Designing a minibinder against a Cytophagales acylphosphatase

A lone tyrosine sits among the leucines, isoleucines and charged side chains of one face of a Cytophagales acylphosphatase, where a helix runs alongside strands. This face is the target of an 86-residue helical minibinder.

Target sequence: MHTNKKHYKISVIGKVQGVGYRAFAKNIADKLGVKGFVKNEHDGTVYMEAEAPQVTVEKFLLECHKGPQLSKVDHMDIIQVPVTDFTDFNIQTH

Starting binder: MEEAIKEAKELLKMLRNGEDMEEIKDRLRKLIYSVDLKDKEKKKRLVYKLDKDMEYLKKQNNEEAMYILLVIGILELIEAIEEAMQ

Folding the sequences together gives this model.
């Protein structure tokens, strides 16, 4: 079966900084094989890019929507963009 | 409760086939109301997040995000039903 790889840009809005969100996202991405990155934004949001086969990235986004225990995810803005073939998943500082 | 999981999986199939998202949202909402999750707060959260997220994304005219949020909502409901069955 040929799986359809997708690349999403995600902005996570809510109580999402200072709650272990980036480490949570990296742990899930590593378990699932999702590539991309996660970083904190100056406006208090968490920004991610996630690239994986469709079903895999959907599982990743489900977990990100739940977030870690101390977080409160209010919304996720999601945009699909062309695949860029990320090779790993990293926490970025900038 | 197994019938609810079957209906949720049918909604997911319809969604992946490109069927009408507003119709799927309405059916998902009704399905959430119809199930006995035992945890009333979890049911309230599922409905509230579905309504709030879809209203926000509709204003943004972001159909791709709407699709993903429906997928997430269906998957989260299936998990909640499975937990209630334990």
């Amino acid at each position: 079966m040929h799986t359809n790889k997708k690349h999403y840009k995600i902005s996570v809005i809510g109580k999402v900084q200072g709650v272990g969100y980036r480490a949570f996202a990296k742990n899930i991405a590593d378990k699932l094989g999702v590539k991309g990155f996660v970083k904190n934004e100056h406006d208090g949001t968490v920004y991610m890019e996630a690239e994986a086969p469709q079903v895999t990235v959907e599982k990743f986004l489900l977990e990100c929507h739940k977030g870690p225990q101390l977080s409160k995810v209010d919304h996720m803005d999601i945009i699909q963009v062309p695949v860029t073939d990320f090779t790993d998943f990293n926490i970025q500082t900038h | 409760m197994e019938e609810a999981i079957k209906e949720a999986k049918e909604l997911l199939k319809m969604l992946r086939n490109g069927e009408d998202m507003e119709e799927i949202k309405d059916r998902l909402r009704k399905l959430i109301y119809s199930v006995d999750l035992k945890d009333k707060e979890k049911k309230k959260r599922l409905v509230y997040k579905l309504d709030k997220d879809m209203e926000y994304l509709k204003k943004q005219n972001n159909e791709e995000a709407m699709y993903i949020l429906l997928v997430i909502g269906i998957l989260e409901l299936i998990e909640a039903i499975e937990e209630a069955m334990q």

Every structure and every effect on binding described here is computed, not measured.

At the start, the binder's fourth helix lays Ile68, Val71, Ile72 and Leu75 against the target, flanked by Glu64 and Glu79. Its third helix supplies Lys49, Asp53 and Tyr56, and its first supplies Arg16. Each candidate makes substitutions in the baseline, the best binder so far, which is initially the starting design.

How would Arg16→Lys change the interaction with the target? It is predicted to weaken it greatly. The binder's Arg16 forms a salt bridge with Glu58 on the target's helix, whereas the lysine candidate cannot be placed reliably on the target. Both side chains are positive, so charge alone is apparently insufficient, and the shape or hydrogen-bonding geometry of the side chain may matter.

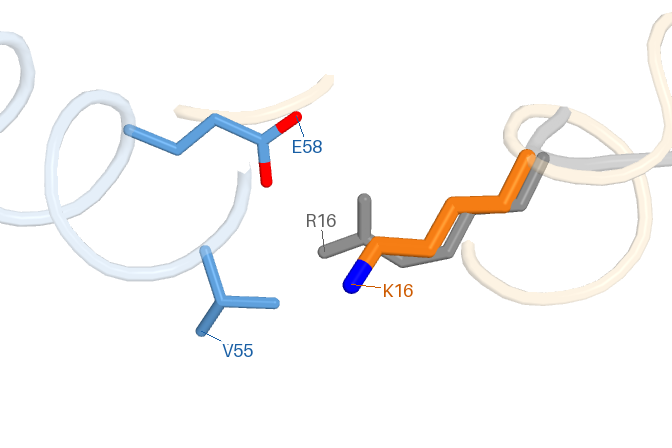
Arg16→Lys overlaid on the baseline pose, with the old side chain in gray, the new one in orange, and target Val55 and Glu58 in blue. Here and below, any dashes link polar atoms that lie close in one sampled model; a bond that most other predictions lack is treated as absent in the text.

Is Ile68→Ser + Glu76→Ala likely to hurt the interaction? Yes, the predicted damage is severe, and no dependable bound arrangement emerges. In the baseline, Ile68 nestles against target Tyr8, Leu61 and Ile78, while Glu76 only grazes target Leu62 and His65. Putting a small polar serine against that hydrophobic patch is the more plausible cause, though the pair does not separate the two substitutions.

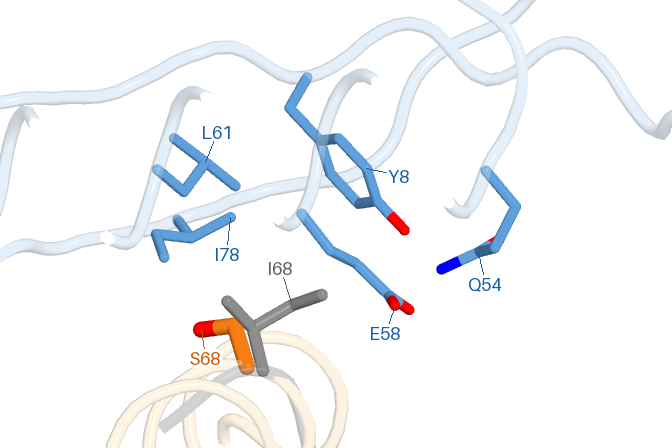
Ile68→Ser overlaid on the baseline pose, near target Tyr8, Leu61 and Ile78.

Would the Leu69→Lys candidate bind better or worse than the baseline? Worse, by prediction. Leu69, on the binder's fourth helix, brushes target His65 and Ile78, and lysine keeps only the faint contact with His65. Such marginal contacts explain little, although a charge may be unwelcome so near the hydrophobic part of the interface.

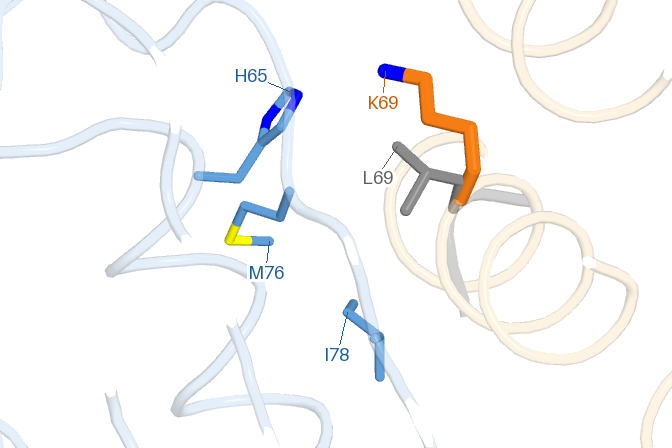
Leu69→Lys with target His65, Met76 and Ile78.

What is the expected effect of Tyr56→Ala on binding? Negative. Tyr56 reaches from the binder's third helix to rest against His75 on a target strand, and alanine makes no lasting contact. A methyl group is presumably too short to replace the broad surface that the ring offers the histidine.

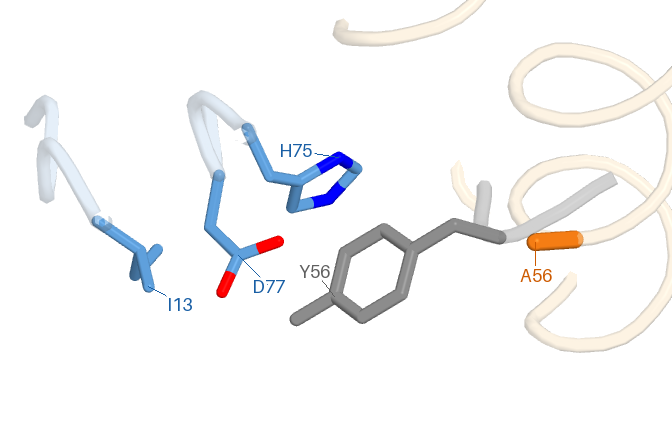
Tyr56→Ala with target Ile13, His75 and Asp77.

How would you describe the impact of Glu76→Ser on binding? Negligible, according to the prediction. The binder's Glu76 skims target Leu62 and His65, and serine still skims Leu62. In this setting the long acidic side chain seems to contribute little. The starting design remains the baseline.

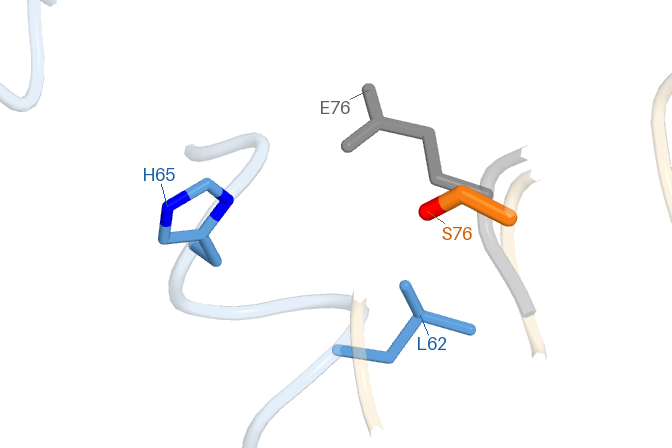
Glu76→Ser beside target Leu62 and His65.

How would Ala65→Ser + Ile68→Phe change the interaction? It is predicted to strengthen it. On the binder's fourth helix, Ala65 hardly reaches target Ile78, but serine hydrogen-bonds to that residue's backbone. Phe68 keeps the isoleucine's contacts with target Tyr8, Leu61 and Ile78 and adds Val57 and Glu58. Elsewhere, binder Glu64 settles against target Ile78, and binder Glu76 gains a hydrogen bond to target His65.

The ring plausibly fills the space between helix and strands more fully while the hydroxyl secures the strand, but neither can be credited alone. Both substitutions are carried into the new baseline.

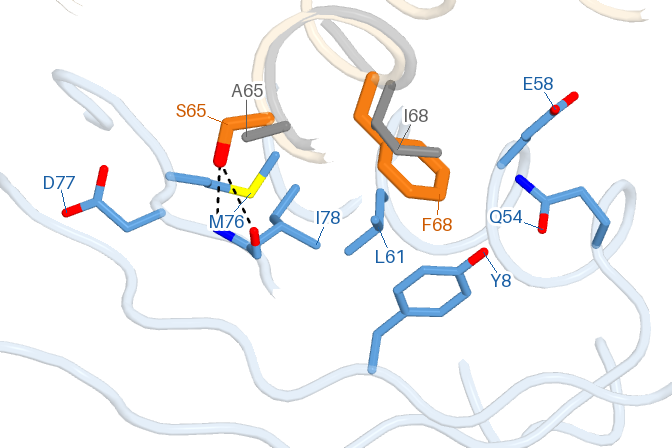
Ala65→Ser + Ile68→Phe with target Tyr8, Glu58, Leu61 and Ile78.

Is Phe68→Glu + Glu79→Ser likely to hurt the interaction? Yes, predicted binding falls sharply, and the candidate has no trustworthy placement. The baseline's Phe68 lies in a largely hydrophobic pocket bordered by target Glu58, where a glutamate would probably be both poorly hydrated and repelled. Serine also removes the charge that lets binder Glu79 form a salt bridge with target Lys66, albeit near the like charge of target Glu63. Either substitution could contribute.

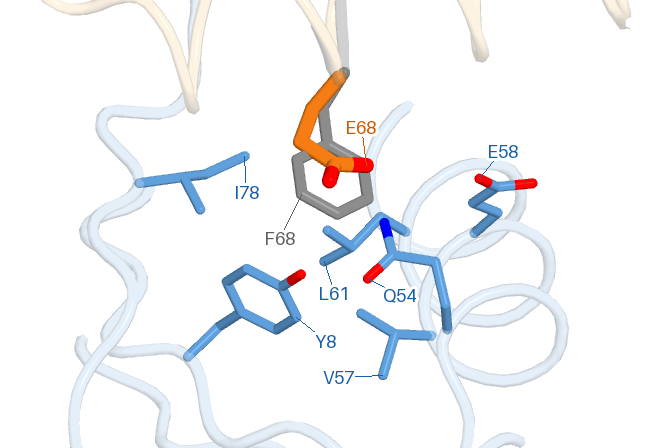
Phe68→Glu overlaid on the baseline pose, among target Tyr8, Val57, Glu58, Leu61 and Ile78.

Would the Arg16→His candidate bind better or worse than the baseline? Neither, as its modelled binding is about the same. The salt bridge to target Glu58 gives way to a hydrogen bond and close contact with the same residue. Histidine and arginine both present flat, nitrogen-bearing groups, which may be why histidine serves where lysine, in the starting design, does not. The baseline keeps arginine.

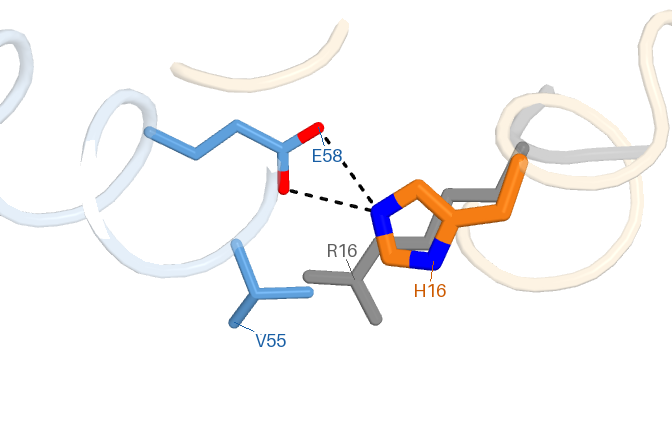
Arg16→His beside target Val55 and Glu58.

What is the predicted effect of Arg45→Ser + Ile72→Leu? Negative. Position 45, on the binder's third helix, has no persistent target contact with either side chain. Leu72 meets target Leu61, Leu62 and His65 just as isoleucine does, but the hydrogen bond from binder Glu76 to target His65 disappears. Different branching may disturb the fit, or losing arginine may affect the binder's own helix. The contacts do not settle which.

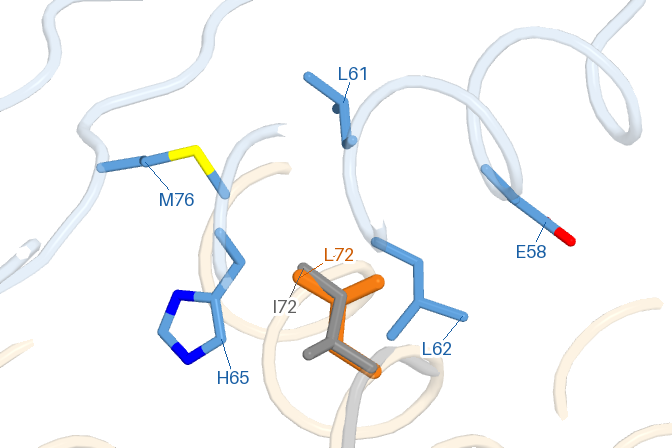
Ile72→Leu with target Leu61, Leu62 and His65.

What impact does Lys49→Pro have on binding? Little or none is predicted. The binder's Lys49 lies against target His65 and hydrogen-bonds to the backbone of target Asp74, and proline does neither. Since proline also tends to disrupt helices, this tolerance is surprising. It suggests that the lysine's contacts are dispensable, but the substitution is not kept.

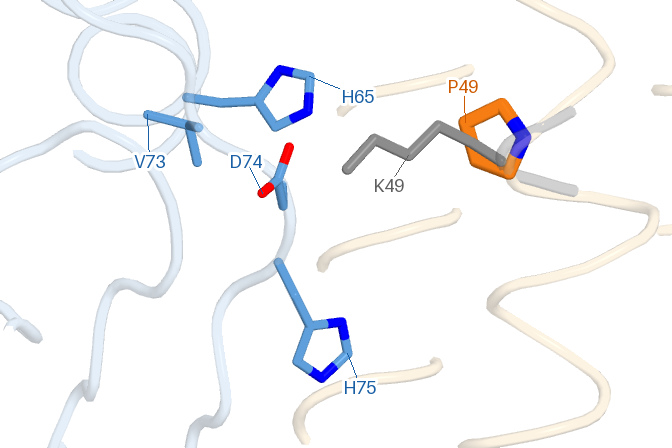
Lys49→Pro with target His65, Val73, Asp74 and His75.

How would Asn62→His + Phe68→Trp alter the interaction? It is expected to weaken it substantially. Asn62, in a binder loop, has a glancing contact with target Ile78 that histidine lacks. Trp68 retains the phenylalanine's partners and also reaches target Gln54, while binder Glu64 loses its contact with target Ile78. The larger ring may wedge the surfaces apart, although the loop substitution could share the blame. Touching more residues need not mean fitting better.

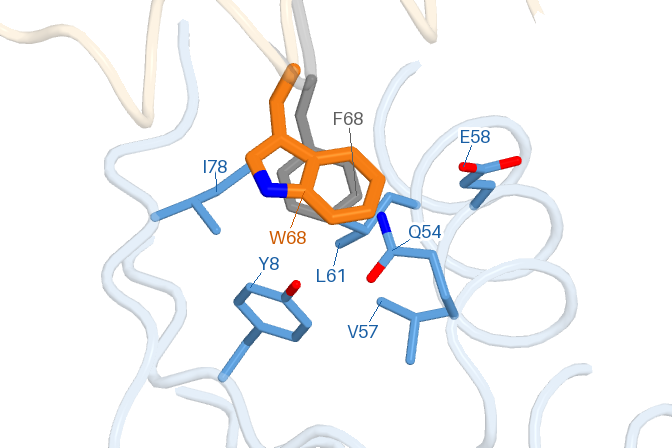
Phe68→Trp among target Tyr8, Gln54, Val57, Glu58, Leu61 and Ile78.

Is Phe68→Tyr likely to harm the interaction? Yes, and the computed loss is large. Tyrosine gains a hydrogen bond to target Tyr8 and still lies against Tyr8, Glu58, Leu61 and Ile78, but it loses target Val57. The only chemical difference is a hydroxyl, so the likely lesson is that accommodating a polar tip in this pocket costs more than its hydrogen bond repays.

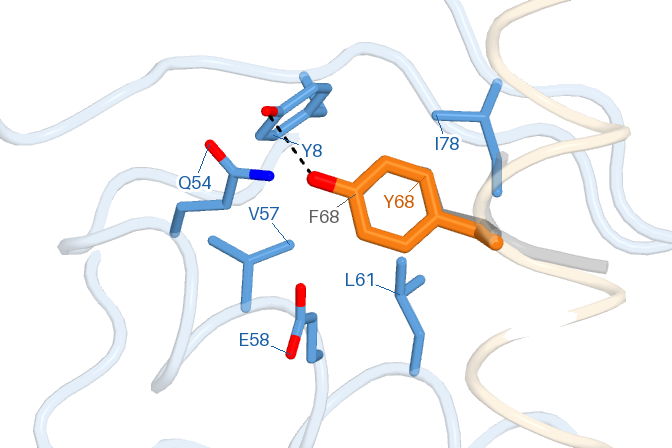
Phe68→Tyr among target Tyr8, Val57, Glu58, Leu61 and Ile78.

Would the Leu57→Tyr candidate bind better or worse than the baseline? Better, by prediction. Leu57, on the binder's third helix, only brushes target Asp77. Tyrosine rests against target Met76 and hydrogen-bonds to its backbone. Around it, binder Ser65 also bonds to that backbone, binder Asp53 recovers the hydrogen bond to target His75 seen at the start, and binder Glu64 gains contact with target Ile79.

Here a hydroxyl on a long, rigid side chain finds an available backbone partner, and it seems to help seat the binder along the strand. Tyr57 joins Ser65 and Phe68 in the baseline.

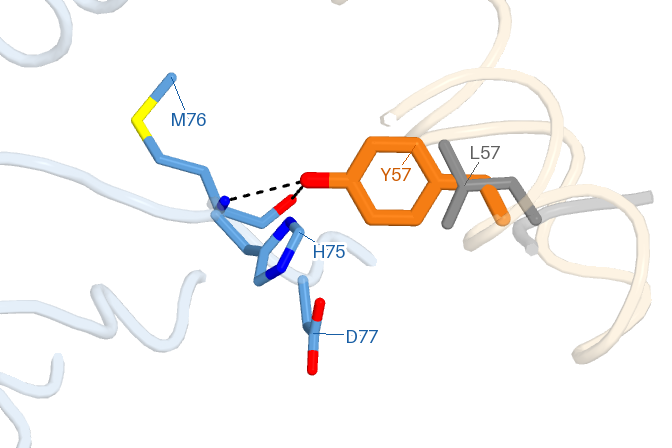
Leu57→Tyr beside target His75, Met76 and Asp77.

What is the modelled effect of Leu75→Met on binding? Neutral. Leu75, on the binder's fourth helix, sits against target Leu62. Methionine preserves that contact and extends to target Lys59 without evident benefit. Either hydrophobic side chain appears adequate to cover this spot, and leucine stays.

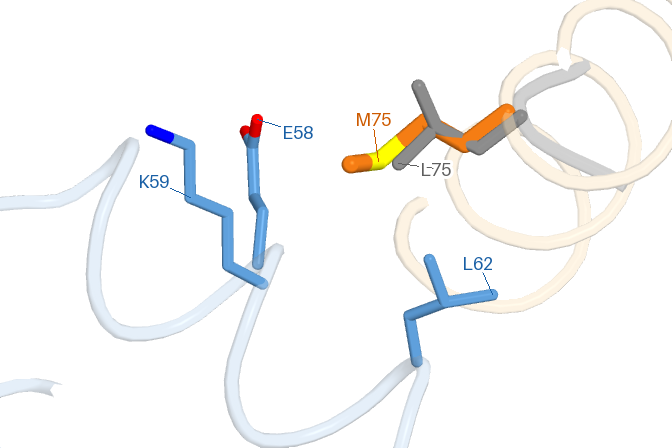
Leu75→Met with target Glu58, Lys59 and Leu62.

How would you describe the impact of Tyr57→Ile + Glu76→Ser? Negative, according to the prediction. Ile57 has no stable hold on the target, so the tyrosine's contacts with target Met76 vanish. Ser76 only grazes target Leu62, against which this baseline's glutamate rests. The hydrogen bonds from binder Asp53 to target His75 and from binder Ser65 to target Met76 also go.

New hydrogen bonds link binder Lys49, Asp53 and Tyr56 to the target's Val73 backbone, His65 and Asp77 respectively, but apparently do not compensate. Losing the tyrosine is the likelier cause, since Glu76→Ser alone makes little difference, though that comparison uses the starting design.

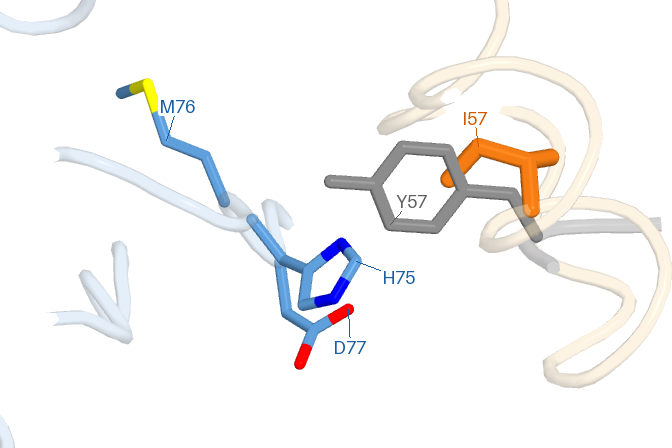
Tyr57→Ile beside target His75, Met76 and Asp77.

How would Tyr57→Glu change the interaction? It is predicted to weaken it greatly. Glutamate gives up the contacts with target Met76 and puts a negative charge near target Asp77. Binder Asp53 and Ser65 again lose their hydrogen bonds to target His75 and Met76. Repulsion probably adds to the cost of removing the tyrosine.

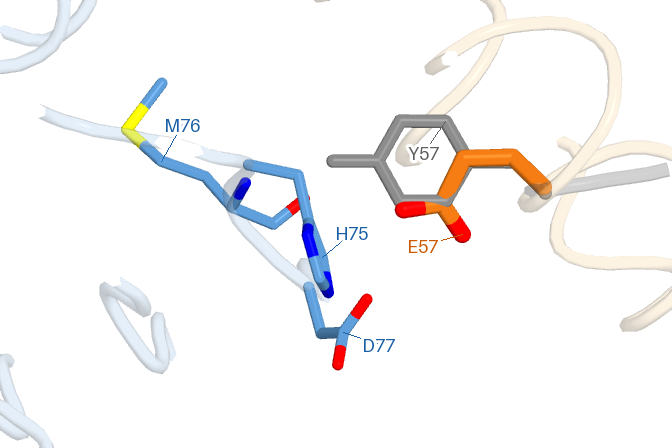
Tyr57→Glu beside target His75, Met76 and Asp77.

Is Arg16→Leu + Val71→Asn likely to hurt the interaction? Yes, a steep drop is predicted. Leu16 no longer engages the target, so the salt bridge to target Glu58 is gone. Asn71 stays against Glu58, as valine does, and adds a hydrogen bond to it, while binder Glu79 is no longer close to the like charge of target Glu63. Neither apparent gain rescues the candidate. The cost could come from the lost bridge, from a polar group on the helix's hydrophobic face, or from both.

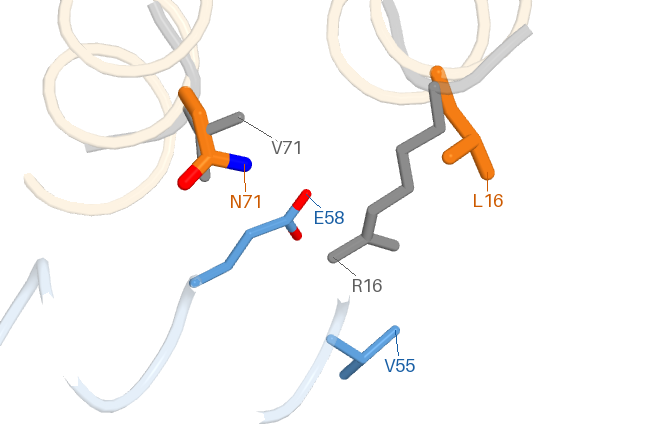
Arg16→Leu + Val71→Asn with target Val55 and Glu58.

Would the Glu76→Gln + Glu79→Gln candidate bind better or worse than the baseline? It is expected to bind worse. Binder position 76 goes from resting on target Leu62 to skimming Leu62 and His65. At position 79, glutamine removes the like-charge pairing with target Glu63 but reduces the salt bridge with target Lys66 to a hydrogen bond. The bridge may be worth more than the repulsion costs, though the looser contact at 76 could also matter.

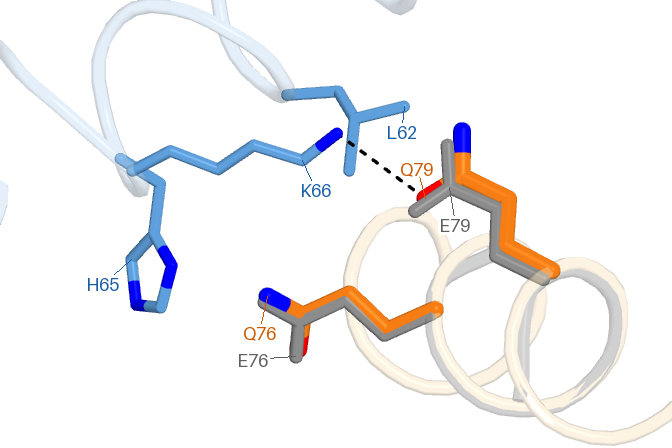
Glu76→Gln + Glu79→Gln with target Leu62, His65 and Lys66.

The best design overall carries Leu57→Tyr + Ala65→Ser + Ile68→Phe. Its predicted binding is far better than that of the starting design, and its interface is modelled with confidence.

Final binder: MEEAIKEAKELLKMLRNGEDMEEIKDRLRKLIYSVDLKDKEKKKRLVYKLDKDMEYYKKQNNEESMYFLLVIGILELIEAIEEAMQ

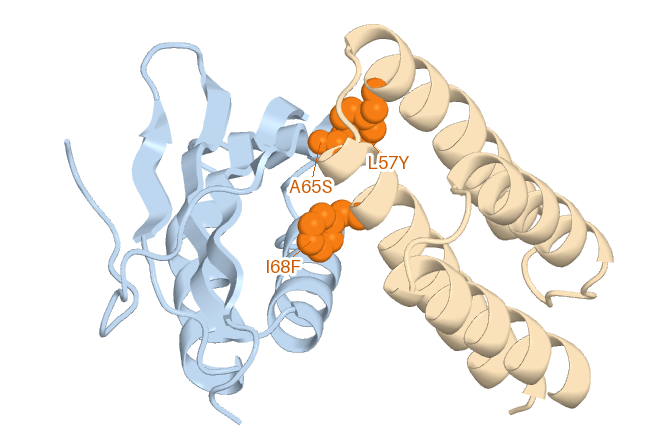
The final complex, with the target in pale blue, the binder in pale orange, and the substituted side chains Tyr57, Ser65 and Phe68 as orange spheres.

The predictions favor a binder that joins a closely fitted hydrophobic center to hydrogen bonds along the target's strand. At the center, binder position 68 does best with phenylalanine against target Tyr8, Val57, Leu61 and Ile78. The binder's Val71, Ile72 and a leucine or methionine at 75 continue that surface along the target's helix. Along the strand, the favored binder has Tyr56 against target His75, with Tyr57 reaching the backbone of target Met76 and Ser65 that of Met76 and Ile78. At the rim, it offers arginine or histidine at 16 to target Glu58, and glutamate at 79 to target Lys66.

Single substitutions argue against tyrosine at binder position 68, an acid at 57, alanine at 56, and lysine at 16 or 69. Paired substitutions suggest, less firmly, avoiding small polar, charged or oversized side chains at 68, isoleucine at 57, and the removal of the charge at 79. Across these predictions, an added hydrogen bond is most promising when it reaches the strand's backbone and leaves the hydrophobic fit intact.